Researcher: The target is the iron-sulfur cluster assembly protein CyaY, from unclassified Gammaproteobacteria.
Target sequence: MNESQFNQLAEQTMLAIEEAIDASGVDIDYDNAGDILTLEFSNGSRIIINKQTPLSQIWVAAKSGGYHFDYDEQKQLWCLGGDTSRDLFTQLSEYCTQQAGEPVNL
Starting nanobody sequence: QVQLQESGGGLVQAGGSLRLSCAASGTTVSDNWNGWYRQAPGKEREFVATIDRDGYISYADSVKGRFTISRDNAKNTVYLQMNSLKPEDTAVYYCAVIDFSDNVRLYWGQGTQVTVSS

In silico complex, binder last:
């Protein structure tokens, strides 16, 4: 996968996160400024999701900590530490649930 | 009241070097994610380098091997050493901090101009 293809994949992933938040029904605001997607919760906390295209990674900063997700091309999942059970959407659901104070399923 | 103050920018000839500094107050650089971004005229702000709180470092491909991000915890300062500068490195350089203790807030400095003449 070349840099341009990866960048498109990362952009599609960022859009999918926004769509999942909209579908969740939970009051989470978001702002997308290209490489950085910021989620803002009603309690004033944030999750910052940024593209690290040169590393083929997505980095997530949440109140629980900082996380680096790698893309597994064969399984078509962004994974934490190579663990497909800790994929980006599953992990974001956990972070959002913690910071929203109610269940969030992305 | 987090404040980030960049310094060290200027005019330099191609092949030259500059060292940018980002002095932080109101936040502790070693406890947070720190980064450098740049914005050239007519372009969107782009990633240059980042260092996380465990010391893991990432560079944009365009600067890898030429630029080095570092920090001095005693001075609460983040650096960008820029070597082998090229005209395409011309931009306003911004330091950024993601402050985990302040509700995961992203802070930006005011920017410092770097101009590389051919």
């Amino acid at each position: 996968m070349n840099e341009s293809q990866f960048n498109q994949l990362a952009e599609q992933t960022m859009l999918a996160i926004e769509e999942a938040i909209d579908a969740s029904g939970v009051d989470i605001d978001y702002d997308n400024a290209g490489d950085i997607l910021t989620l803002e919760f009603s309690n004033g906390s944030r999750i910052i999701i940024n593209k690290q295209t040169p590393l083929s990674q997505i980095w997530v900063a949440a109140k629980s900590g900082g996380y680096h997700f790698d893309y597994d091309e064969q399984k078509q999942l962004w994974c934490l530490g190579g663990d497909t059970s800790r994929d980006l959407f599953t992990q974001l659901s956990e972070y959002c649930t913690q910071q929203a104070g109610e269940p969030v399923n992305l | 009241q987090v404040q980030l103050q960049e310094s060290g920018g200027g005019l330099v000839q191609a092949g030259g070097s500059l060292r940018l500094s980002c002095a932080a107050s109101g936040t502790t650089v070693s406890d947070n994610w720190n980064g450098w971004y740049r914005q050239a005229p007519g372009k969107e702000r782009e990633f240059v380098a980042t260092i996380d709180r465990d010391g893991y470092i990432s560079y944009a491909d365009s600067v890898k091997g030429r630029f080095t991000i570092s920090r001095d915890n005693a001075k609460n300062t983040v650096y960008l050493q820029m070597n082998s500068l090229k005209p395409e490195d011309t931009a306003v350089y911004y330091c950024a901090v993601i402050d985990f203790s302040d509700n995961v807030r992203l802070y930006w400095g005011q920017g410092t101009q770097v101009t590389v003449s051919s």

Modeller: Every structure and every change in binding discussed here is computed; none has been measured.

Researcher: The first mutant carries two substitutions, R53K in CDR2 and N103R in CDR3. Does it retain, exceed or fall short of the binding of the starting design?

Modeller: It is predicted to fall far short, so the starting design remains the running best. Counting residues sequentially along the nanobody, Arg53 only grazes the target's Gly65 and Gly66. Asn103 does more: it lies against the target's Gly44 and Ser45, and its backbone hydrogen-bonds with the backbone of Arg46. The model doesn't settle on a trustworthy position for the mutant, so its new contacts can't be read. A long, positive arginine near the target's Arg46 is a plausible problem, but the two substitutions aren't separated here.

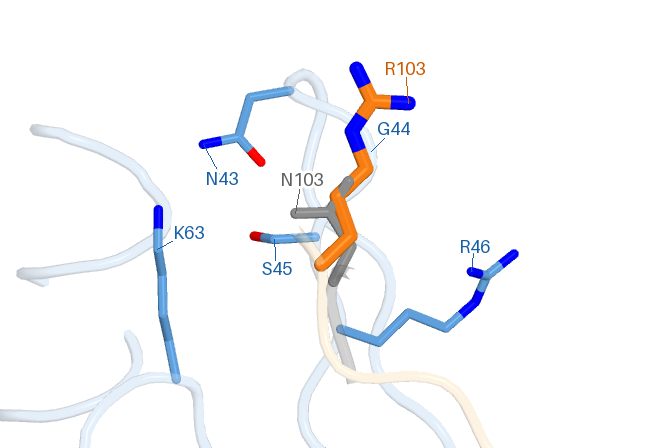
Close-up of N103R, with the old side chain in gray, the new one in orange and the target's Asn43, Gly44, Ser45, Arg46 and Lys63 in blue. In every panel, a dashed line is a polar contact in that particular model; the text follows the consensus of the predictions, so the two can differ.

Researcher: Now T50I and R53K together, both in CDR2. Rank this mutant against the running best: which binds more strongly?

Modeller: The mutant is predicted to bind more strongly, and both substitutions carry forward. Thr50 rests against the target's Trp59, and Ile50 does the same with a larger, greasier side chain, which probably suits that aromatic surface better. Lys53 has no steady contact, much as Arg53 had little. Elsewhere, the nanobody's Tyr56 gains a hydrogen bond to the target's Gln57. The pair was modelled together, so the gain can't be assigned to either substitution.

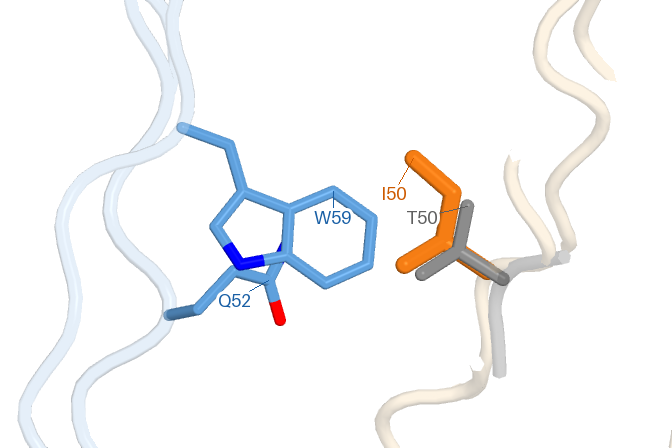
Close-up of T50I, with the target's Gln52 and Trp59.

Researcher: Trp33 sits in CDR1. Could W33D boost binding?

Modeller: No, it likely reduces binding, and the running best stands. Trp33 covers the target's Trp59, Val60, Ala61 and Gly66, whereas Asp33 has no steady contact with the target. Small gains appear nearby: Phe47 forms a hydrogen bond from its backbone to the target's Asp35, and the nanobody's Asp52 now touches Trp59. The Tyr56 bond to Gln57 disappears. A short, charged side chain probably can't replace the broad aromatic surface that is lost.

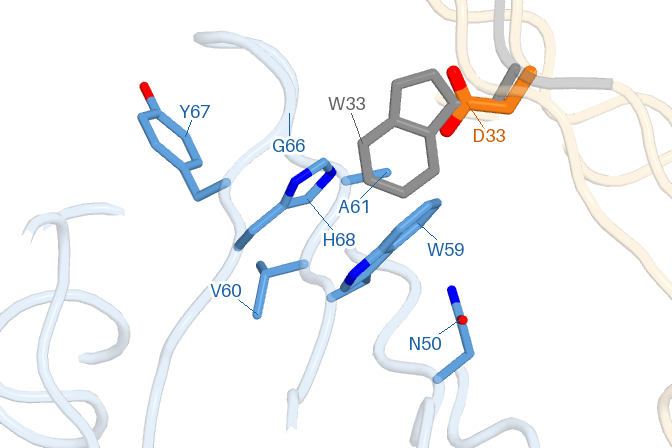
Close-up of W33D, with the target's Asn50, Trp59, Val60, Ala61, Gly66, Tyr67 and His68.

Researcher: In CDR3, take V104T. Does that mutant retain, exceed or fall short of the running best?

Modeller: It is expected to fall far short, and it isn't adopted. Val104 nestles among the target's Arg46, Ile48, Ala61, Ala62 and Lys63. With Thr104, the model gives no dependable placement, so there are no new contacts to compare. Threonine is close to valine in size but carries a hydroxyl, so the likely cost is putting a polar group where a greasy one sat against Ile48 and the alanines.

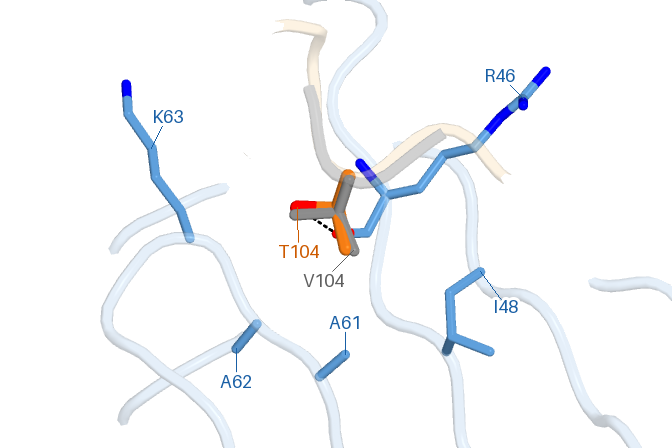
Close-up of V104T, with the target's Arg46, Ile48, Ala61, Ala62 and Lys63.

Researcher: Two positions earlier is Asp102. How does D102S rank against the running best?

Modeller: Neither comes out ahead; the two are predicted to bind about equally, and Asp102 stays. Both Asp102 and Ser102 make only slight contact with the target's Arg46. The Tyr56 bond to Gln57 is lost in this mutant, yet predicted binding holds. The aspartate's negative charge therefore seems to earn little from Arg46 at this distance.

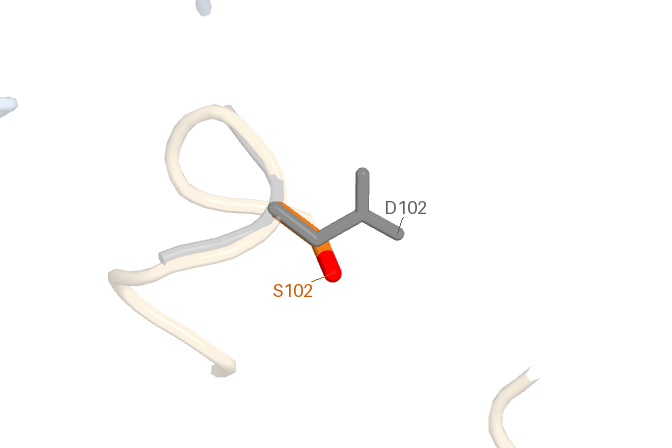
Close-up of D102S, where no target residue is close enough to be drawn.

Researcher: Ser58 is in CDR2. Could S58H boost binding by offering a larger, aromatic side chain?

Modeller: No, it likely reduces binding by a large margin, and Ser58 is kept. Ser58 hydrogen-bonds to the target's Gln52 and also touches Leu55 and Trp59. His58 keeps the Leu55 and Trp59 contacts but loses the bond to Gln52. The nanobody's Arg105 gains a hydrogen bond to the backbone of the target's Gly44, which evidently doesn't compensate in the prediction. The bulkier ring may simply fit poorly where a small polar residue sat.

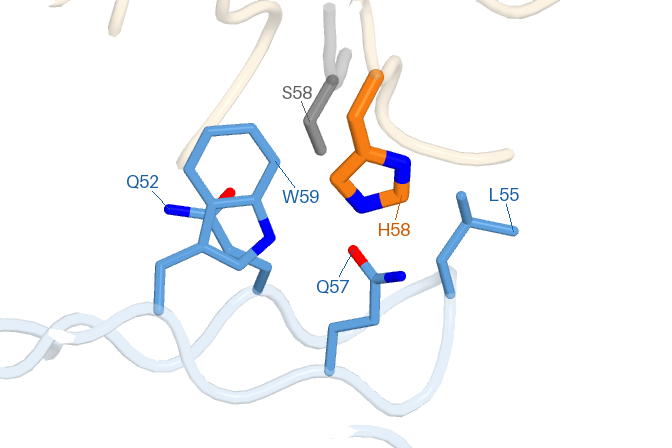
Close-up of S58H, with the target's Gln52, Leu55, Gln57 and Trp59.

Researcher: Back to CDR1 with W33E, an acid with a longer reach than aspartate. Where does it land relative to the running best?

Modeller: It is predicted to fall short, so Trp33 remains. Glu33 still touches the target's Trp59, but the contacts with Val60, Ala61 and Gly66 are gone. Ile98 picks up a contact with Ala61, while Tyr56 again loses its bond to Gln57. The extra length recovers only part of the old footprint, and an acid still lacks tryptophan's wide, greasy face.

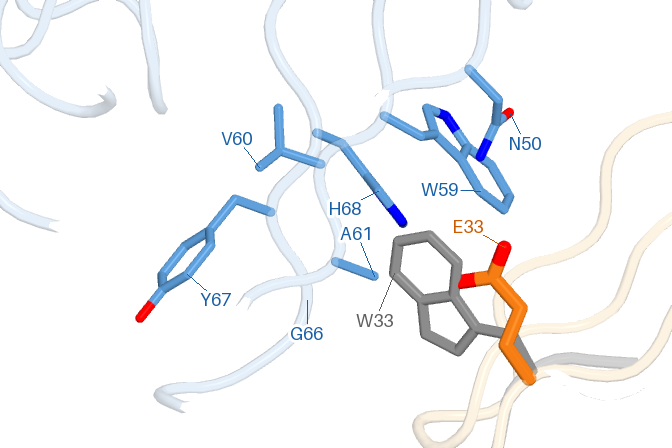
Close-up of W33E, with the target's Asn50, Trp59, Val60, Ala61, Gly66, Tyr67 and His68.

Researcher: Next is Asp52 in CDR2, changed by D52W. Which binds more strongly, this mutant or the running best?

Modeller: The running best is predicted to bind far more strongly, and it keeps Asp52. That aspartate hydrogen-bonds to the target's His68. The model can't place the Trp52 mutant reliably, so any replacement contacts are unknown. Tryptophan is much bulkier and has no acid group, so both crowding and the loss of the polar partner for His68 are plausible causes.

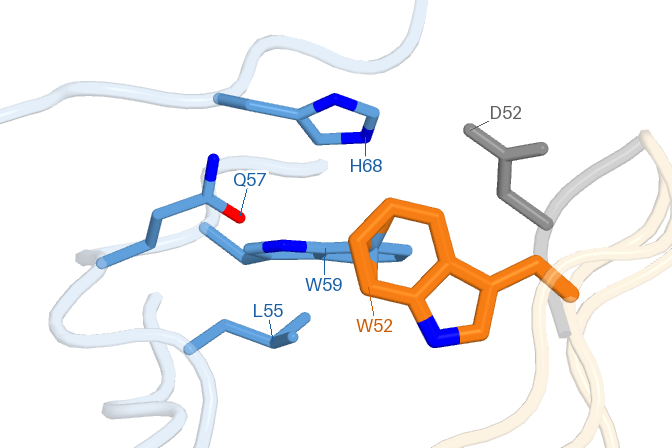
Close-up of D52W, with the target's Leu55, Gln57, Trp59 and His68.

Researcher: Could I50S and R105F, made together, boost binding? The first is in CDR2, the second in CDR3.

Modeller: No, the pair likely reduces binding severely, and neither substitution is kept. Ile50 lies on the target's Trp59. Arg105 lies along the target's Arg46, despite their like charges. No reliable pose emerges for the mutant. Serine offers Trp59 much less greasy surface, which may contribute, but the effect of Phe105 can't be separated from it. Removing the arginine's charge is, at least, not enough to rescue the pair.

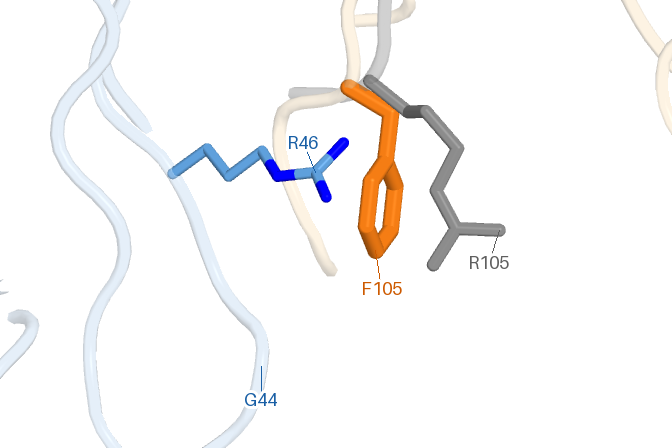
Close-up of R105F, with the target's Gly44 and Arg46.

Researcher: Tyr59 is at the end of CDR2. Does the Y59L mutant retain, exceed or fall short of the running best?

Modeller: It is predicted to exceed it, and Leu59 carries forward alongside Ile50 and Lys53. The contacts don't explain why. Tyr59 only brushes the target's Pro54, and Leu59 does no more. The nanobody's Asp61 even loses its contact with Pro54.

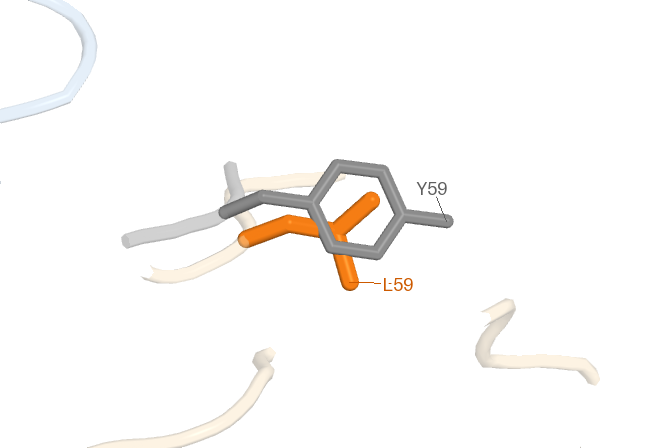
Close-up of Y59L, where no target residue is close enough to be drawn.

Researcher: Now W33L with D52H, one in CDR1 and one in CDR2. How does the pair rank against the running best?

Modeller: The running best is predicted to be far stronger, and it is unchanged. Trp33 still covers Trp59, Val60, Ala61 and Gly66 of the target, while Asp52 touches Trp59 and hydrogen-bonds to His68. The mutant's pose is too uncertain to show what replaces these contacts. Leucine is greasy but smaller than tryptophan and not aromatic, and histidine lacks the acid group. Either change could hurt, and this mutant doesn't tell them apart.

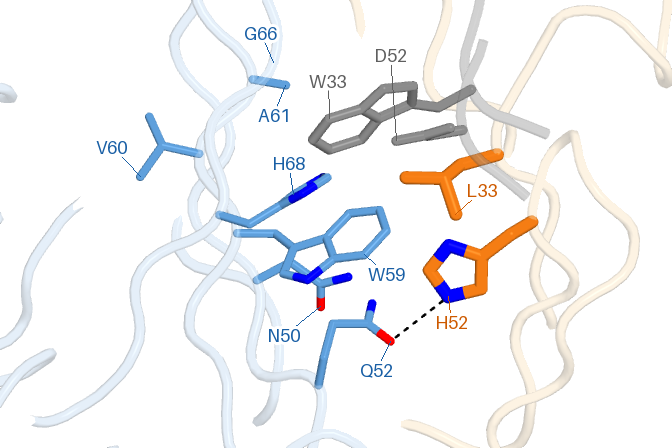
Close-up of W33L and D52H, with the target's Asn50, Gln52, Trp59, Val60, Ala61, Gly66 and His68.

Researcher: Could Y56L in CDR2 and I98G in CDR3 together boost binding?

Modeller: No, binding likely drops sharply, so Tyr56 and Ile98 both stay. Tyr56 lies against the target's Leu55, Trp59 and His68, and Ile98 against Ile48. The mutant has no pose worth reading. Leucine gives up an aromatic ring and glycine gives up its side chain entirely, so lost contact surface is the likely theme, with the shares unknown.

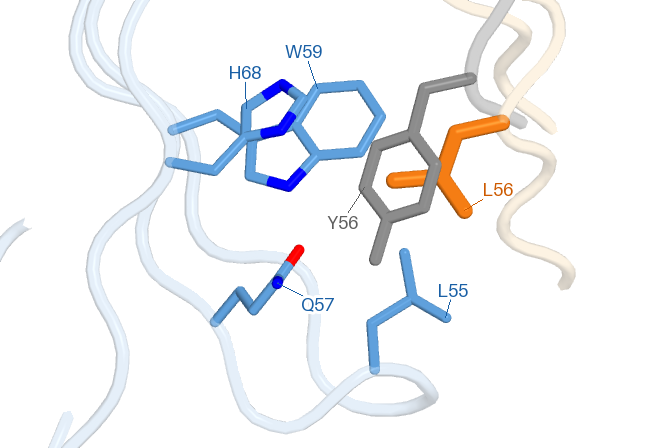
Close-up of Y56L, with the target's Leu55, Gln57, Trp59 and His68.

Researcher: Consider W33T in CDR1 with D102W in CDR3. Does this mutant hold up against the running best?

Modeller: It is predicted to fall far short, and the running best stands. Trp33 has the same broad footprint as before, and Asp102 still only skims the target's Arg46. The new side chains can't be placed with confidence. Threonine is too small to cover what tryptophan covers, which probably matters, but a bulky Trp102 could also disturb the loop.

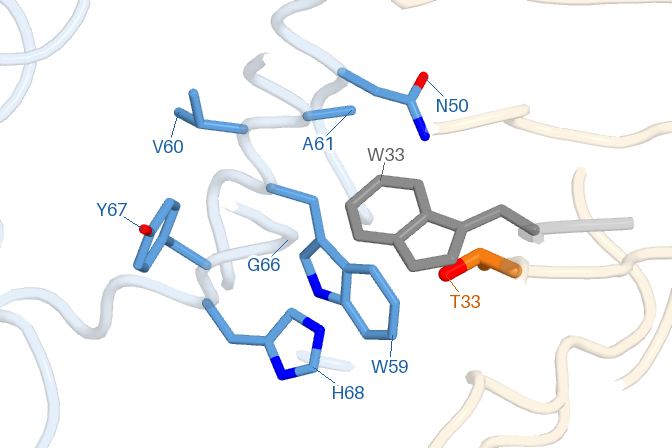
Close-up of W33T, with the target's Asn50, Trp59, Val60, Ala61, Gly66, Tyr67 and His68.

Researcher: Phe100 is in CDR3. Rank F100S against the running best.

Modeller: The running best is predicted to bind far more strongly, and Phe100 is retained. Phe100 lies across the target's Ala61, Gly65 and Gly66. Ser100 loses all three and makes only a faint contact with Ala62. A small polar side chain probably can't fill the space of the aromatic ring.

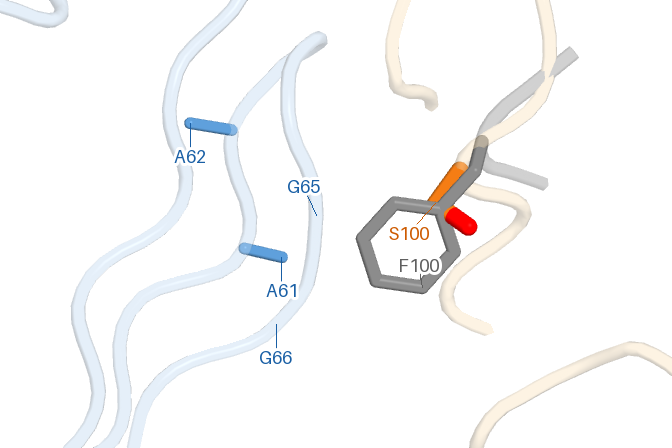
Close-up of F100S, with the target's Ala61, Ala62, Gly65 and Gly66.

Researcher: Could N103T, at the position tried earlier as arginine, boost binding?

Modeller: No, predicted binding stays about level, and Asn103 is kept. Thr103 preserves everything: the contacts with the target's Gly44 and Ser45, and the backbone-to-backbone hydrogen bond with Arg46. Since that bond doesn't involve the side chain, another modest, uncharged residue plausibly serves equally well.

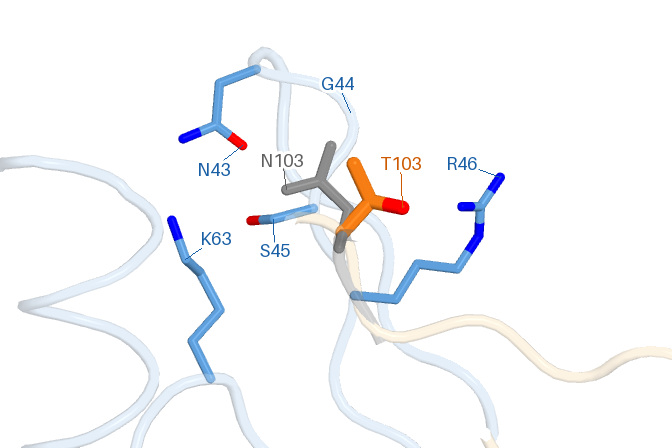
Close-up of N103T, with the target's Asn43, Gly44, Ser45, Arg46 and Lys63.

Researcher: And V104N, returning to the valine in CDR3?

Modeller: It is expected to fall far short, so Val104 stays. Valine's contacts with the target's Arg46, Ile48, Ala61, Ala62 and Lys63 have no readable counterpart, because the model doesn't place Asn104 dependably. As with threonine, a polar side chain here probably suits the greasy neighbors badly.

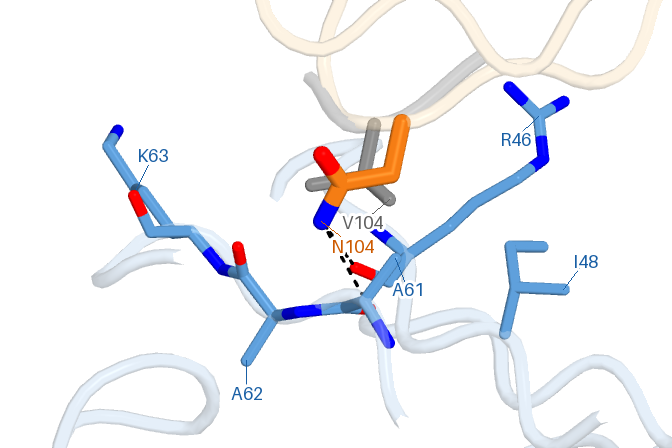
Close-up of V104N, with the target's Arg46, Ile48, Ala61, Ala62 and Lys63.

Researcher: Which design ends up best overall?

Modeller: The one carrying T50I, R53K and Y59L. It is predicted to bind far more strongly than the starting design, with a confidently modelled interface.
Final nanobody sequence: QVQLQESGGGLVQAGGSLRLSCAASGTTVSDNWNGWYRQAPGKEREFVAIIDKDGYISLADSVKGRFTISRDNAKNTVYLQMNSLKPEDTAVYYCAVIDFSDNVRLYWGQGTQVTVSS

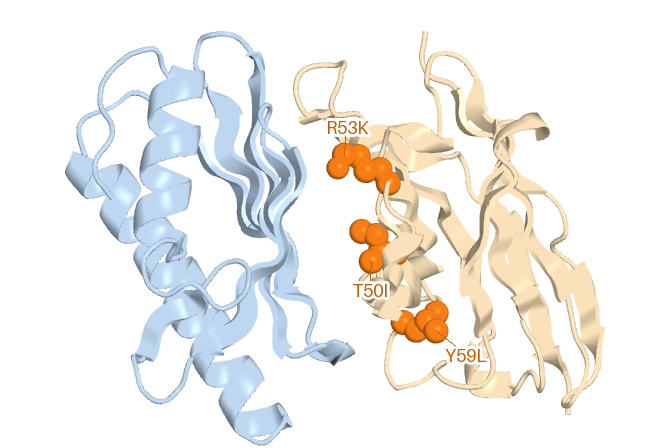
The whole final complex, with the target in pale blue, the nanobody in pale orange and the side chains that differ from the start as orange spheres.

Researcher: So what does this target want from a binder?

Modeller: The predictions favor broad, greasy contact around the target's Trp59, Ala61 and Ile48, with a few well-placed polar groups at its edge. Position 33 wants tryptophan: both acids weaken predicted binding on their own, and leucine and threonine fail in pairs. Position 100 wants a large aromatic such as phenylalanine, not serine. Position 104 wants valine, since even the similarly sized threonine fares far worse.

The polar needs are specific. Asp52 pairs with the target's His68 and shouldn't become tryptophan; histidine is also doubtful, though it was tried only alongside W33L. Ser58 should stay small and able to bond with Gln52, as histidine costs a great deal.

Other positions are looser or less certain. Position 103 accepts asparagine or threonine, while arginine is suspect near Arg46. Position 102 tolerates serine. Isoleucine at 50 and leucine at 59 belong to the best design, but the first arrived together with Lys53 and the second has no clear explanation in the contacts. Tyr56 and Ile98 are best left alone, since losing both is predicted to be very costly, though which matters more is unresolved.